# Sequence changes in a minibinder against cellulose synthase

The target is cellulose synthase from Gammaproteobacteria, possibly a single domain of it.

Target sequence: MTPDDLLDHYRTRSCAPQWRGFMRALCDELEHGLDEEDRARLMARLGERFAGDHPLPEVPTLDALQTAANAVWAPIEWGRAEFEEMEDRVLIRHFASPLAAAGGAGRPWLAAFLEGVYRAWFRAAGTASVLDVACTHADANHVDSFVLSRVS

Starting binder sequence: EEDYLQILFALLFNDDIVELEEEPEGEDYVPVRRPVRDRDGDYIYRYYYNRRTGRYYRVRRRRR

Co-folded model of the target and the binder:
């Protein structure tokens, strides 16, 4: 392991020490004070606000949209996104977010933050109201997965 | 041939895509999307736009 590898390891600890206790206390209180639906709704609204503060440029392709999203994520160490186009949907995978490190493991409702971010970014990129983003798998340790598809 | 984002979005909500049994031939058919898999990965789809008819077309092949 090189010195740069060791430094990168410490940088990927996912939540600055000065914030970790506060973020954990905030998420503990939300779990005790709100039900699951309201927690997810709050997180999604936070995600939509984040996307509004970090708009993506207009780009011609899905690959370019992925690059633009990662230009937001990489500098703030929020992991990375991969978009995969399928016949009837776009798969959205987000790797290595700091959500579990900041808010505590075992809280899948935290992934709704990313759901709100991607929903807002895709809407700004031109999706019609009949398309929506939904979380399909919340695993804050490895991968949070979402799908852009028609609302049923 | 570019994978334009707006064509992708249009195809995701378009109910009027014509299913073809074979790859289309003729200069009116323009490829409009990279080949994509279905949800289960069993098929690969290719899409075309025909400027004369104004419609989107697709053909599928089973993956092996």
């Amino acid at each position: 392991m090189t010195p740069d590898d060791l430094l990168d390891h410490y940088r990927t600890r996912s939540c600055a020490p000065q914030w970790r206790g506060f973020m954990r206390a905030l998420c503990d209180e939300l779990e005790h004070g709100l039900d699951e639906e309201d927690r997810a709704r709050l997180m999604a609204r936070l995600g939509e606000r984040f996307a509004g503060d970090h708009p993506l440029p207009e780009v011609p392709t899905l690959d370019a949209l992925q690059t633009a999203a990662n230009a937001v994520w990489a500098p703030i160490e929020w992991g990375r996104a991969e978009f995969e186009e399928m016949e009837d949907r776009v798969l959205i995978r987000h790797f290595a977010s700091p959500l579990a490190a900041a808010g505590g493991a075992g809280r899948p409702w935290l992934a709704a933050f990313l759901e709100g971010v991607y929903r807002a970014w895709f809407r700004a990129a031109g999706t019609a109201s009949v398309l929506d983003v939904a979380c399909t798998h919340a695993d804050a340790n490895h991968v949070d997965s979402f799908v852009l598809s028609r609302v049923s | 041939e570019e994978d334009y984002l707006q064509i992708l979005f249009a195809l995701l909500f378009n109910d009027d895509i014509v299913e073809l049994e074979e790859e289309p031939e003729g200069e009116d058919y323009v490829p409009v999307r990279r080949p994509v898999r279905d949800r289960d990965g069993d098929y690969i789809y290719r899409y075309y736009y025909n400027r004369r008819t104004g419609r989107y077309y697709r053909v599928r092949r089973r993956r092996r």

All structures here are modeled, and every effect on binding is a prediction drawn from them, not a measurement.

Step 1. F9T is predicted to diminish binding sharply relative to the starting design, which remains the parent sequence. Phe9, in the binder's first helix, lies against target Phe122, Ala125, Gly126, Thr127 and Leu148. The variant cannot be placed reliably on the target, perhaps because threonine is too short to cover this largely nonpolar patch.

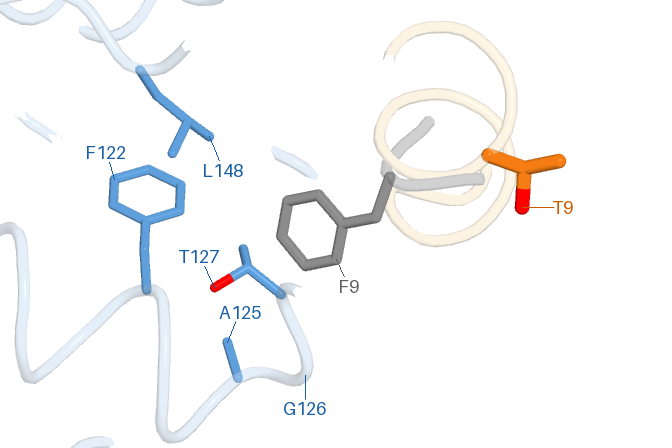
F9T, with the old side chain in gray, the new one in orange, and target Phe122, Ala125, Gly126, Thr127 and Leu148 in blue. Throughout, dashed lines are the polar contacts of just the one model drawn; a bond that most other predictions lack is treated as absent in the text.

Step 2. F13L/D38Y/R39M is expected to hurt greatly. In the parent sequence, helical Phe13 covers target Ala128, Val130 and Leu131, while in a binder loop Asp38 grazes the target and Arg39 sits near the like-charged target Arg89. Any relief of that repulsion appears outweighed, but without a dependable bound structure the responsible change is unknown.

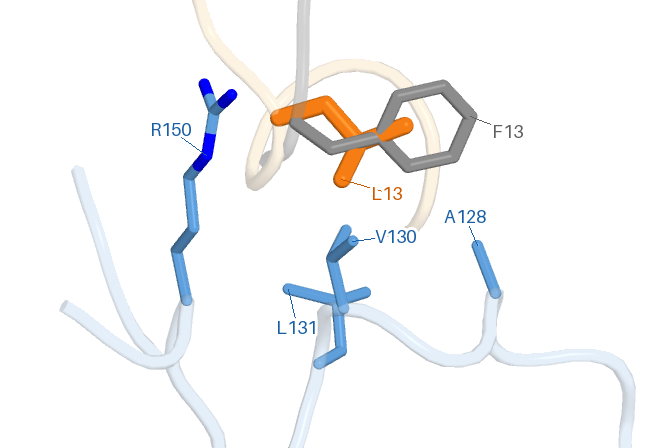
F13L beside target Ala128, Val130, Leu131 and Arg150.

Step 3. T53D is predicted to be harmless, though no improvement, and is not kept. Neither threonine nor aspartate at this binder loop position makes lasting contact with the target, which probably explains why the added charge matters little.

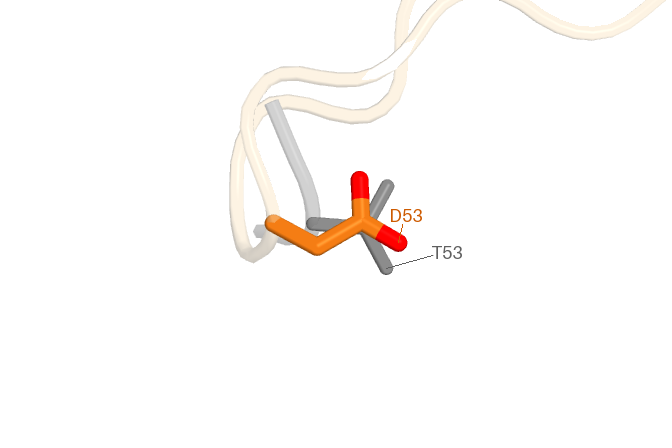
T53D, with no target residue near enough to be drawn.

Step 4. Y4R/L12I/R34P is predicted to be very harmful. In the parent helix, Tyr4 rests on target Pro60, and Leu12 on target Asp88, Arg89 and Leu131; binder loop residue Arg34 pairs with target Asp63. Proline cannot form that salt bridge, and isoleucine suits helices less well than leucine. Either could contribute, although the variant's placement is too uncertain to tell.

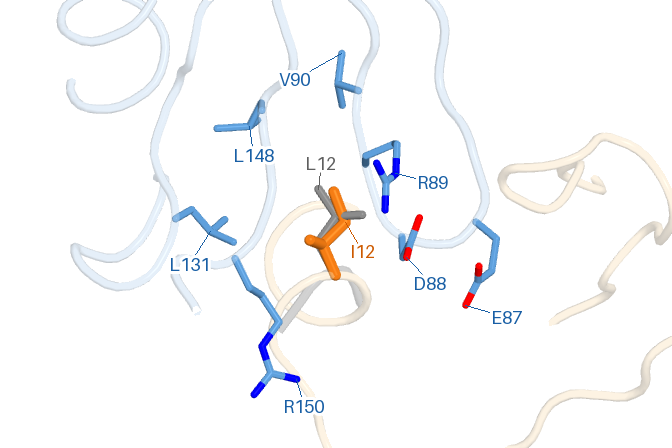
L12I among target residues including Asp88, Arg89, Val90 and Leu131.

Step 5. L5E/L12I is expected to hurt severely, and no credible complex emerges. Binder Leu5, in the first helix, nestles against target Thr61 and Leu62 and shares a backbone hydrogen bond with target Pro60. A charge may be poorly tolerated there, but its effect cannot be separated from that of reshaping binder Leu12.

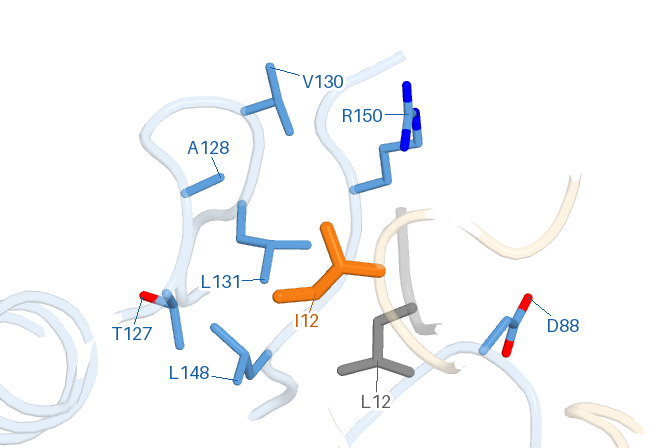
L12I near target residues including Asp88, Leu131, Leu148 and Arg150.

Step 6. With L5I/L8N, binding is predicted to diminish greatly. Both helical leucines of the parent sequence touch target Leu62, and Leu8 also meets target Glu85. Altering the branching of one and making the other polar plausibly disrupts this hydrophobic cluster, though the variant has no trustworthy bound model.

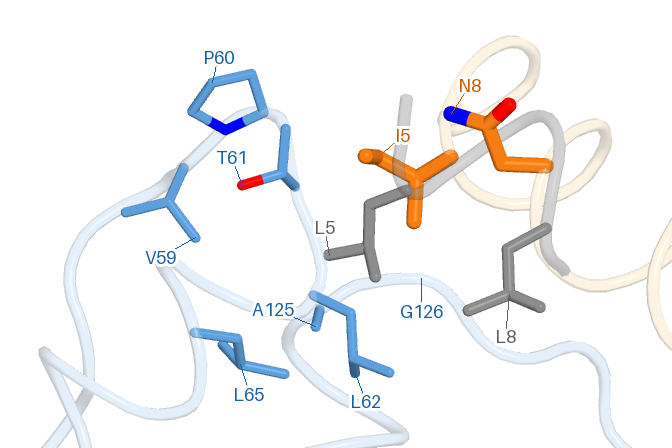
L5I/L8N laid onto the earlier design's pose, near target Pro60, Thr61, Leu62 and Leu65.

Step 7. L8A/R37Y is predicted to be harmful. Binder Ala8 loses target Leu62 and only brushes Glu85, whereas Tyr37 in the binder loop preserves the backbone hydrogen bond to target Glu87. Binder Phe13 gains packing against target Arg150. The lost leucine bulk is the likelier cause, but it is not tested alone.

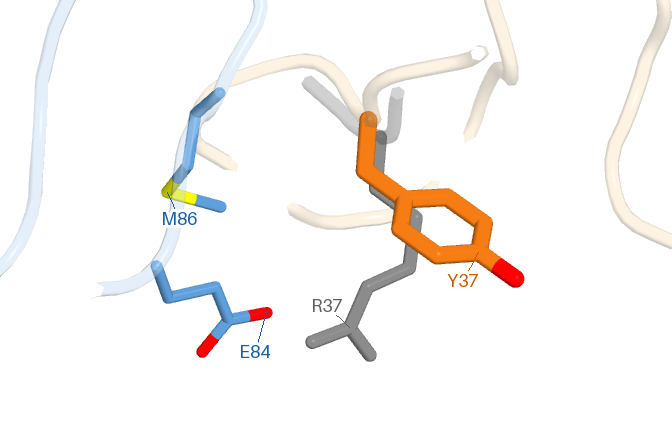
R37Y beside target Glu84 and Met86.

Step 8. F9K/F13M is expected to hurt. Binder Lys9 hydrogen-bonds to the backbone of target Ala125 but gives up target Phe122 and Leu148, while Met13 retains the contacts of Phe13. Binder Tyr4 also rearranges, gaining hydrogen bonds to target Pro60 and Glu85. The new polar contacts seem not to repay the lost hydrophobic packing.

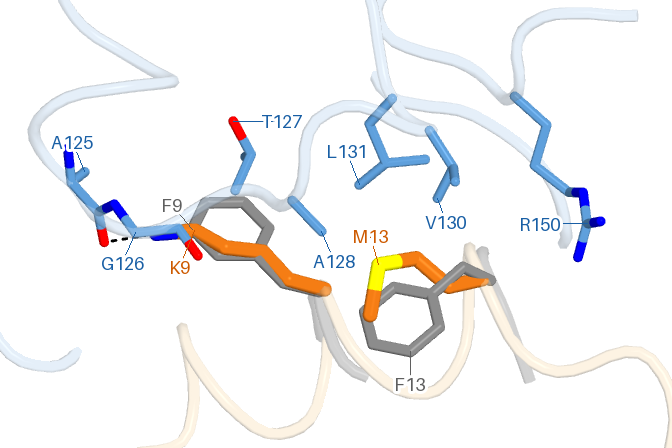
F9K/F13M with target Ala125 through Ala128, Val130, Leu131 and Arg150.

Step 9. Q6N/R33Q/R37V is predicted to diminish binding steeply, leaving the binder's position unresolved. In the parent sequence, helical Gln6 hydrogen-bonds to the backbone of target Ala125. Binder loop residue Arg33 pairs with target Glu85 and bonds to the backbones of Met86 and Glu87, and binder Arg37 meets Glu87 backbone to backbone. Losing the charge and reach of Arg33 at this acidic surface is one plausible cause.

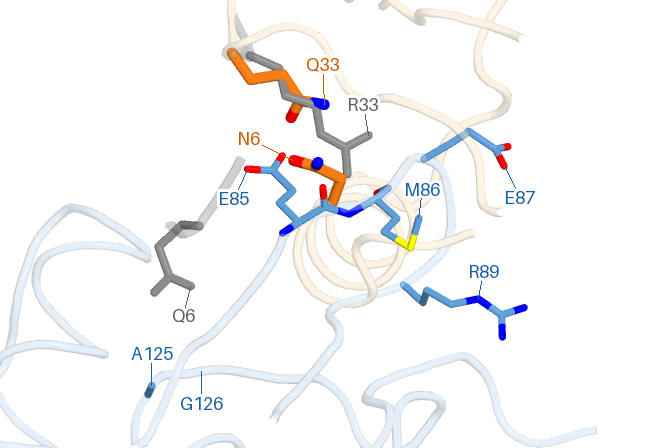
Q6N/R33Q laid onto the earlier design's pose, with target Glu85, Met86, Glu87, Arg89, Ala125 and Gly126.

Step 10. L5W is predicted to be very harmful on its own. Binder Leu5 fits against target Thr61 and Leu62, whereas the tryptophan variant finds no well-defined placement. The indole ring is probably too large for the site, suggesting that hydrophobicity alone is insufficient.

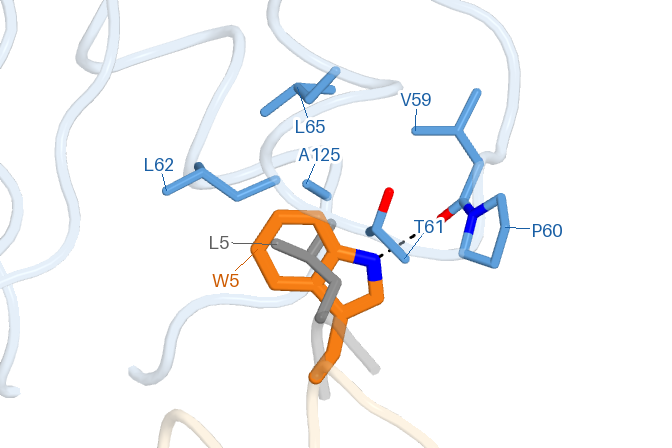
L5W beside target Val59 through Leu62, Leu65 and Ala125.

Step 11. D3S is predicted to boost binding, and the variant becomes the parent sequence. Just ahead of the binder helix, Asp3 only skims target Pro60, Thr61 and Leu62, whereas Ser3 settles against Pro60. Binder Tyr4 trades its packing on Pro60 for a backbone hydrogen bond, and now touches and hydrogen-bonds to target Glu85. The smaller, neutral residue may let the helix end seat better, although binder Phe13 loses target Ala128.

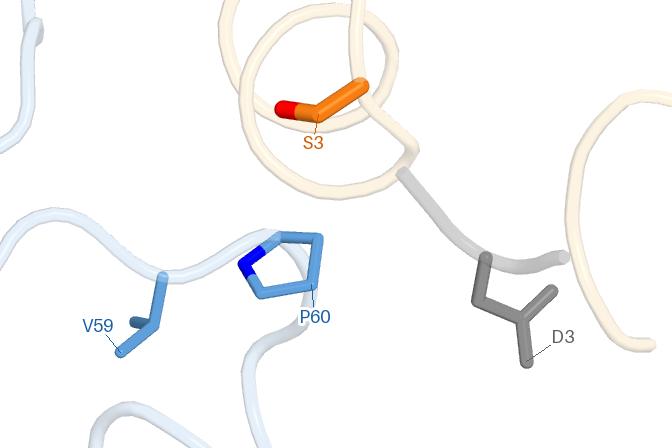
D3S, with the old binder laid onto the new pose, beside target Val59 and Pro60.

Step 12. S3D/F13Y/Y45K is expected to hurt badly, and its bound arrangement is uncertain. It reverses the previous gain, adds a hydroxyl to the ring facing target Val130, and removes Tyr45, which leans on target Glu87 from the binder's second strand. The reversal probably contributes, but the share of the other changes is unknown.

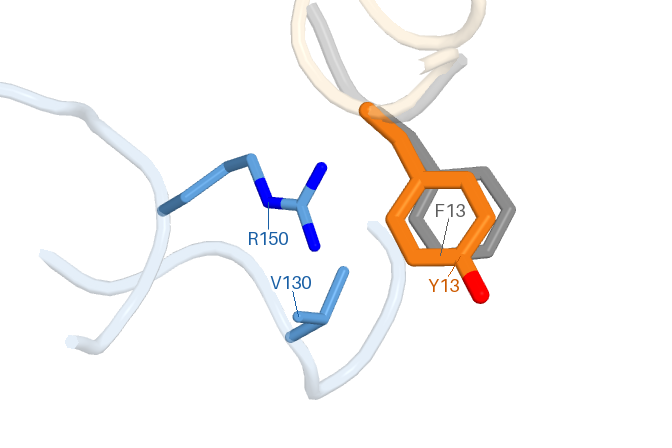
F13Y next to target Val130 and Arg150.

Step 13. F13E/N14Q is expected to help and is carried forward. Like Phe13, binder Glu13 contacts target Val130 and bonds through its backbone to target Arg150. It also lies along target Ala128 and Leu131 and hydrogen-bonds to the Ala128 backbone, so a flexible chain with a polar tip may suit this site. Binder Phe9 loses target Leu148. Loop residue 14 only grazes Arg150 before and after, yet a contribution from it cannot be excluded.

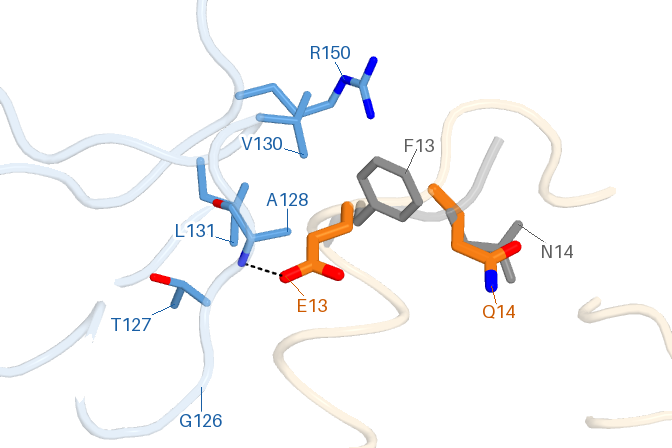
F13E/N14Q with target Gly126 through Ala128, Val130, Leu131 and Arg150.

Step 14. Y4E/R37K is predicted to leave binding about unchanged and is not adopted. Binder Glu4 keeps the backbone bond to target Pro60 but exchanges target Glu85 for Thr61. Binder Lys37 keeps the backbone bond to target Glu87 but lacks the salt bridge that Arg37 makes with target Glu84. The contacts do not explain why these losses are tolerated.

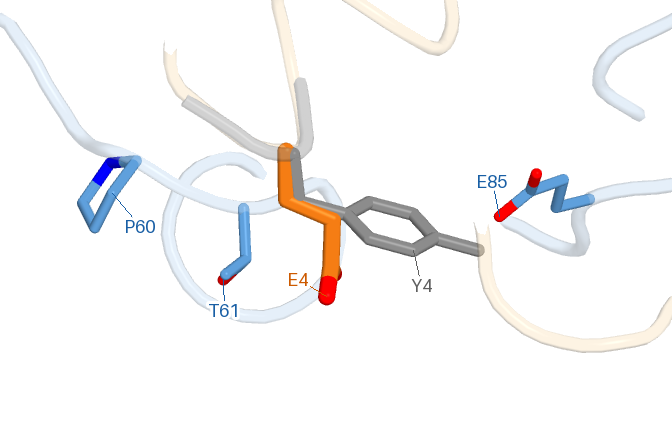
Y4E beside target Pro60, Thr61 and Glu85.

Step 15. L8T/L12Y is predicted to be strongly harmful. Binder Thr8 gains a hydrogen bond to target Glu85 but, like Ala8, loses target Leu62. Binder Tyr12 keeps the leucine's partners, adds target Glu87 and Val90, and bonds to the backbones of target Met86 and Arg89. These additions may fail to offset the lost hydrophobic contact, or the larger ring may crowd the site.

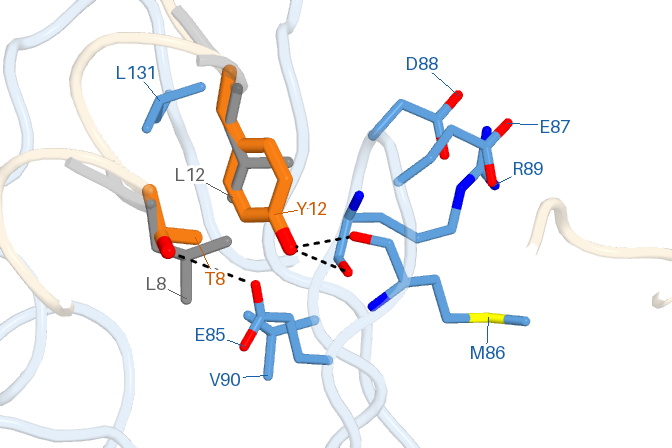
L8T/L12Y against target Glu85 through Val90 and Leu131.

Step 16. E2L/R37K/Y47F is predicted to be helpful and gives the new parent sequence. Binder loop position 2 has no persistent target contact with either side chain. Binder Lys37 again keeps its backbone bond to target Glu87 without the Glu84 salt bridge. In the binder's second strand, Phe47 loses the tyrosine's hydrogen bond to the Glu87 backbone. These contacts do not account for the gain, and no single change can be credited.

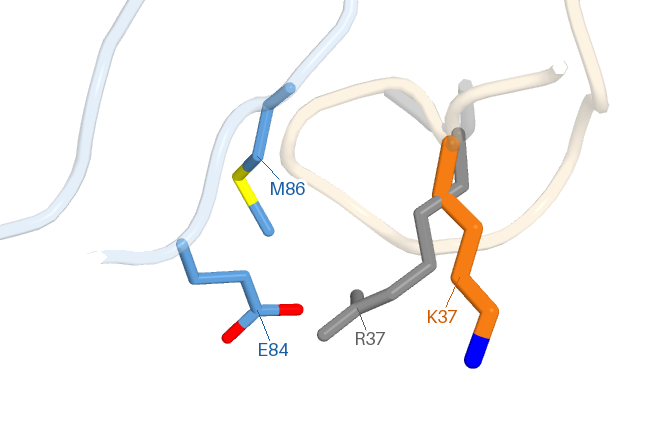
R37K near target Glu84 and Met86.

Step 17. Made alone, Y4E is expected to hurt. The backbone bond to target Pro60 survives, but contact with target Thr61 replaces the tyrosine's packing and hydrogen bond with target Glu85. Added packing by binder Arg33 and Phe47 apparently does not compensate. Tyrosine probably suits this acidic neighborhood better, though step 14 suggests that the cost depends on the surrounding sequence.

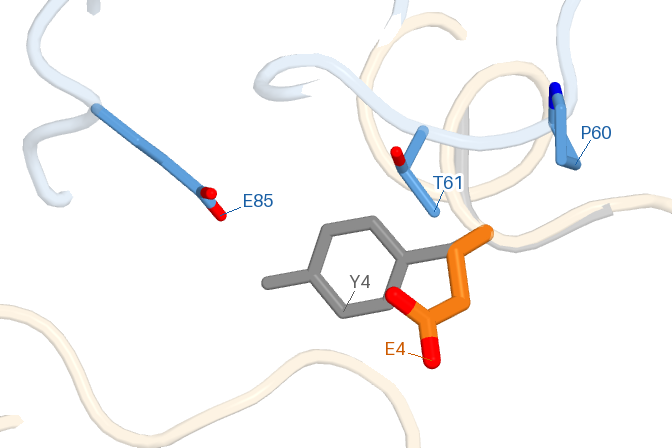
Y4E with target Pro60, Thr61 and Glu85.

Step 18. Y4E/I17P is predicted to diminish binding greatly. Binder Glu4 behaves as before, and binder Arg33 loses its bond to the backbone of target Glu87. Loop position 17 has no stable target contact in either form, so proline may deepen the loss by constraining the binder's own backbone.

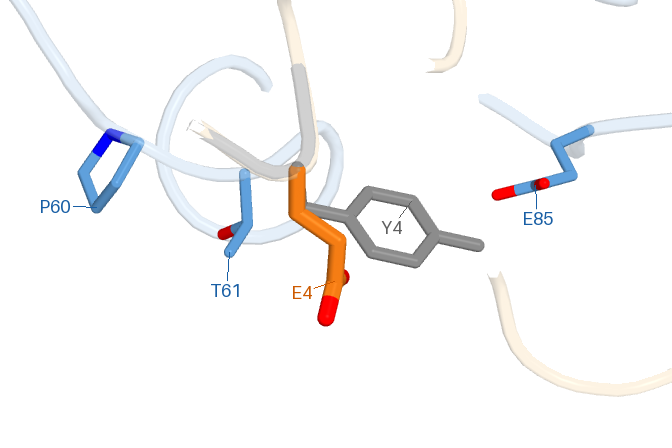
Y4E near target Pro60, Thr61 and Glu85.

Step 19. Y4E/D42R/T53D is predicted to be harmful. Binder Glu4 again forfeits target Glu85, and Arg58, in the binder's third strand, loses its salt bridge to target Glu87. Loop positions 42 and 53 do not steadily engage the target before or after, so Y4E could account for the outcome by itself.

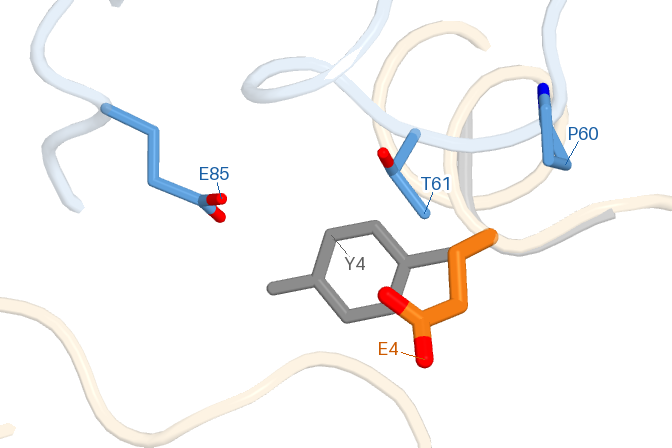
Y4E alongside target Pro60, Thr61 and Glu85.

The best design comes from step 16. It carries E2L/D3S/F13E/N14Q/R37K/Y47F, has a confidently modeled interface, and is predicted to bind far better than the starting design.

Final binder sequence: ELSYLQILFALLEQDDIVELEEEPEGEDYVPVRRPVKDRDGDYIYRFYYNRRTGRYYRVRRRRR

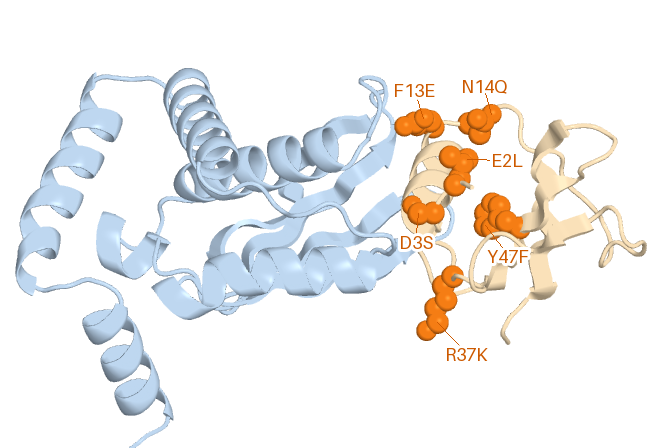
The final complex, with the target in pale blue, the binder in pale orange, and side chains that differ from the start as orange spheres.

The predictions favor a binder helix with a closely fitted hydrophobic face: Leu5 and Leu8 on target Leu62, Phe9 on target Phe122 and the adjoining loop, and Leu12 on target Arg89 and Leu131. At one end, they favor a small, neutral Ser3 by target Pro60 and a Tyr4 that reaches target Glu85. At the other, they favor Glu13, tested only with Gln14, bonding to the backbone of target Ala128, while binder Asp15 pairs with target Arg150.

The target's acidic Asp63, Glu85 and Glu87 are met by binder Arg33, Arg34 and Arg58, supported by packing from Val36 and Tyr45 and a backbone bond from position 37. The predictions disfavor tryptophan at binder position 5, threonine at 9, aspartate at 3 and, in the final background, glutamate at 4, especially with proline at 17. On the weaker evidence of combined changes, they also argue against shrinking Leu8, replacing Leu12, or removing Arg33 or Arg34.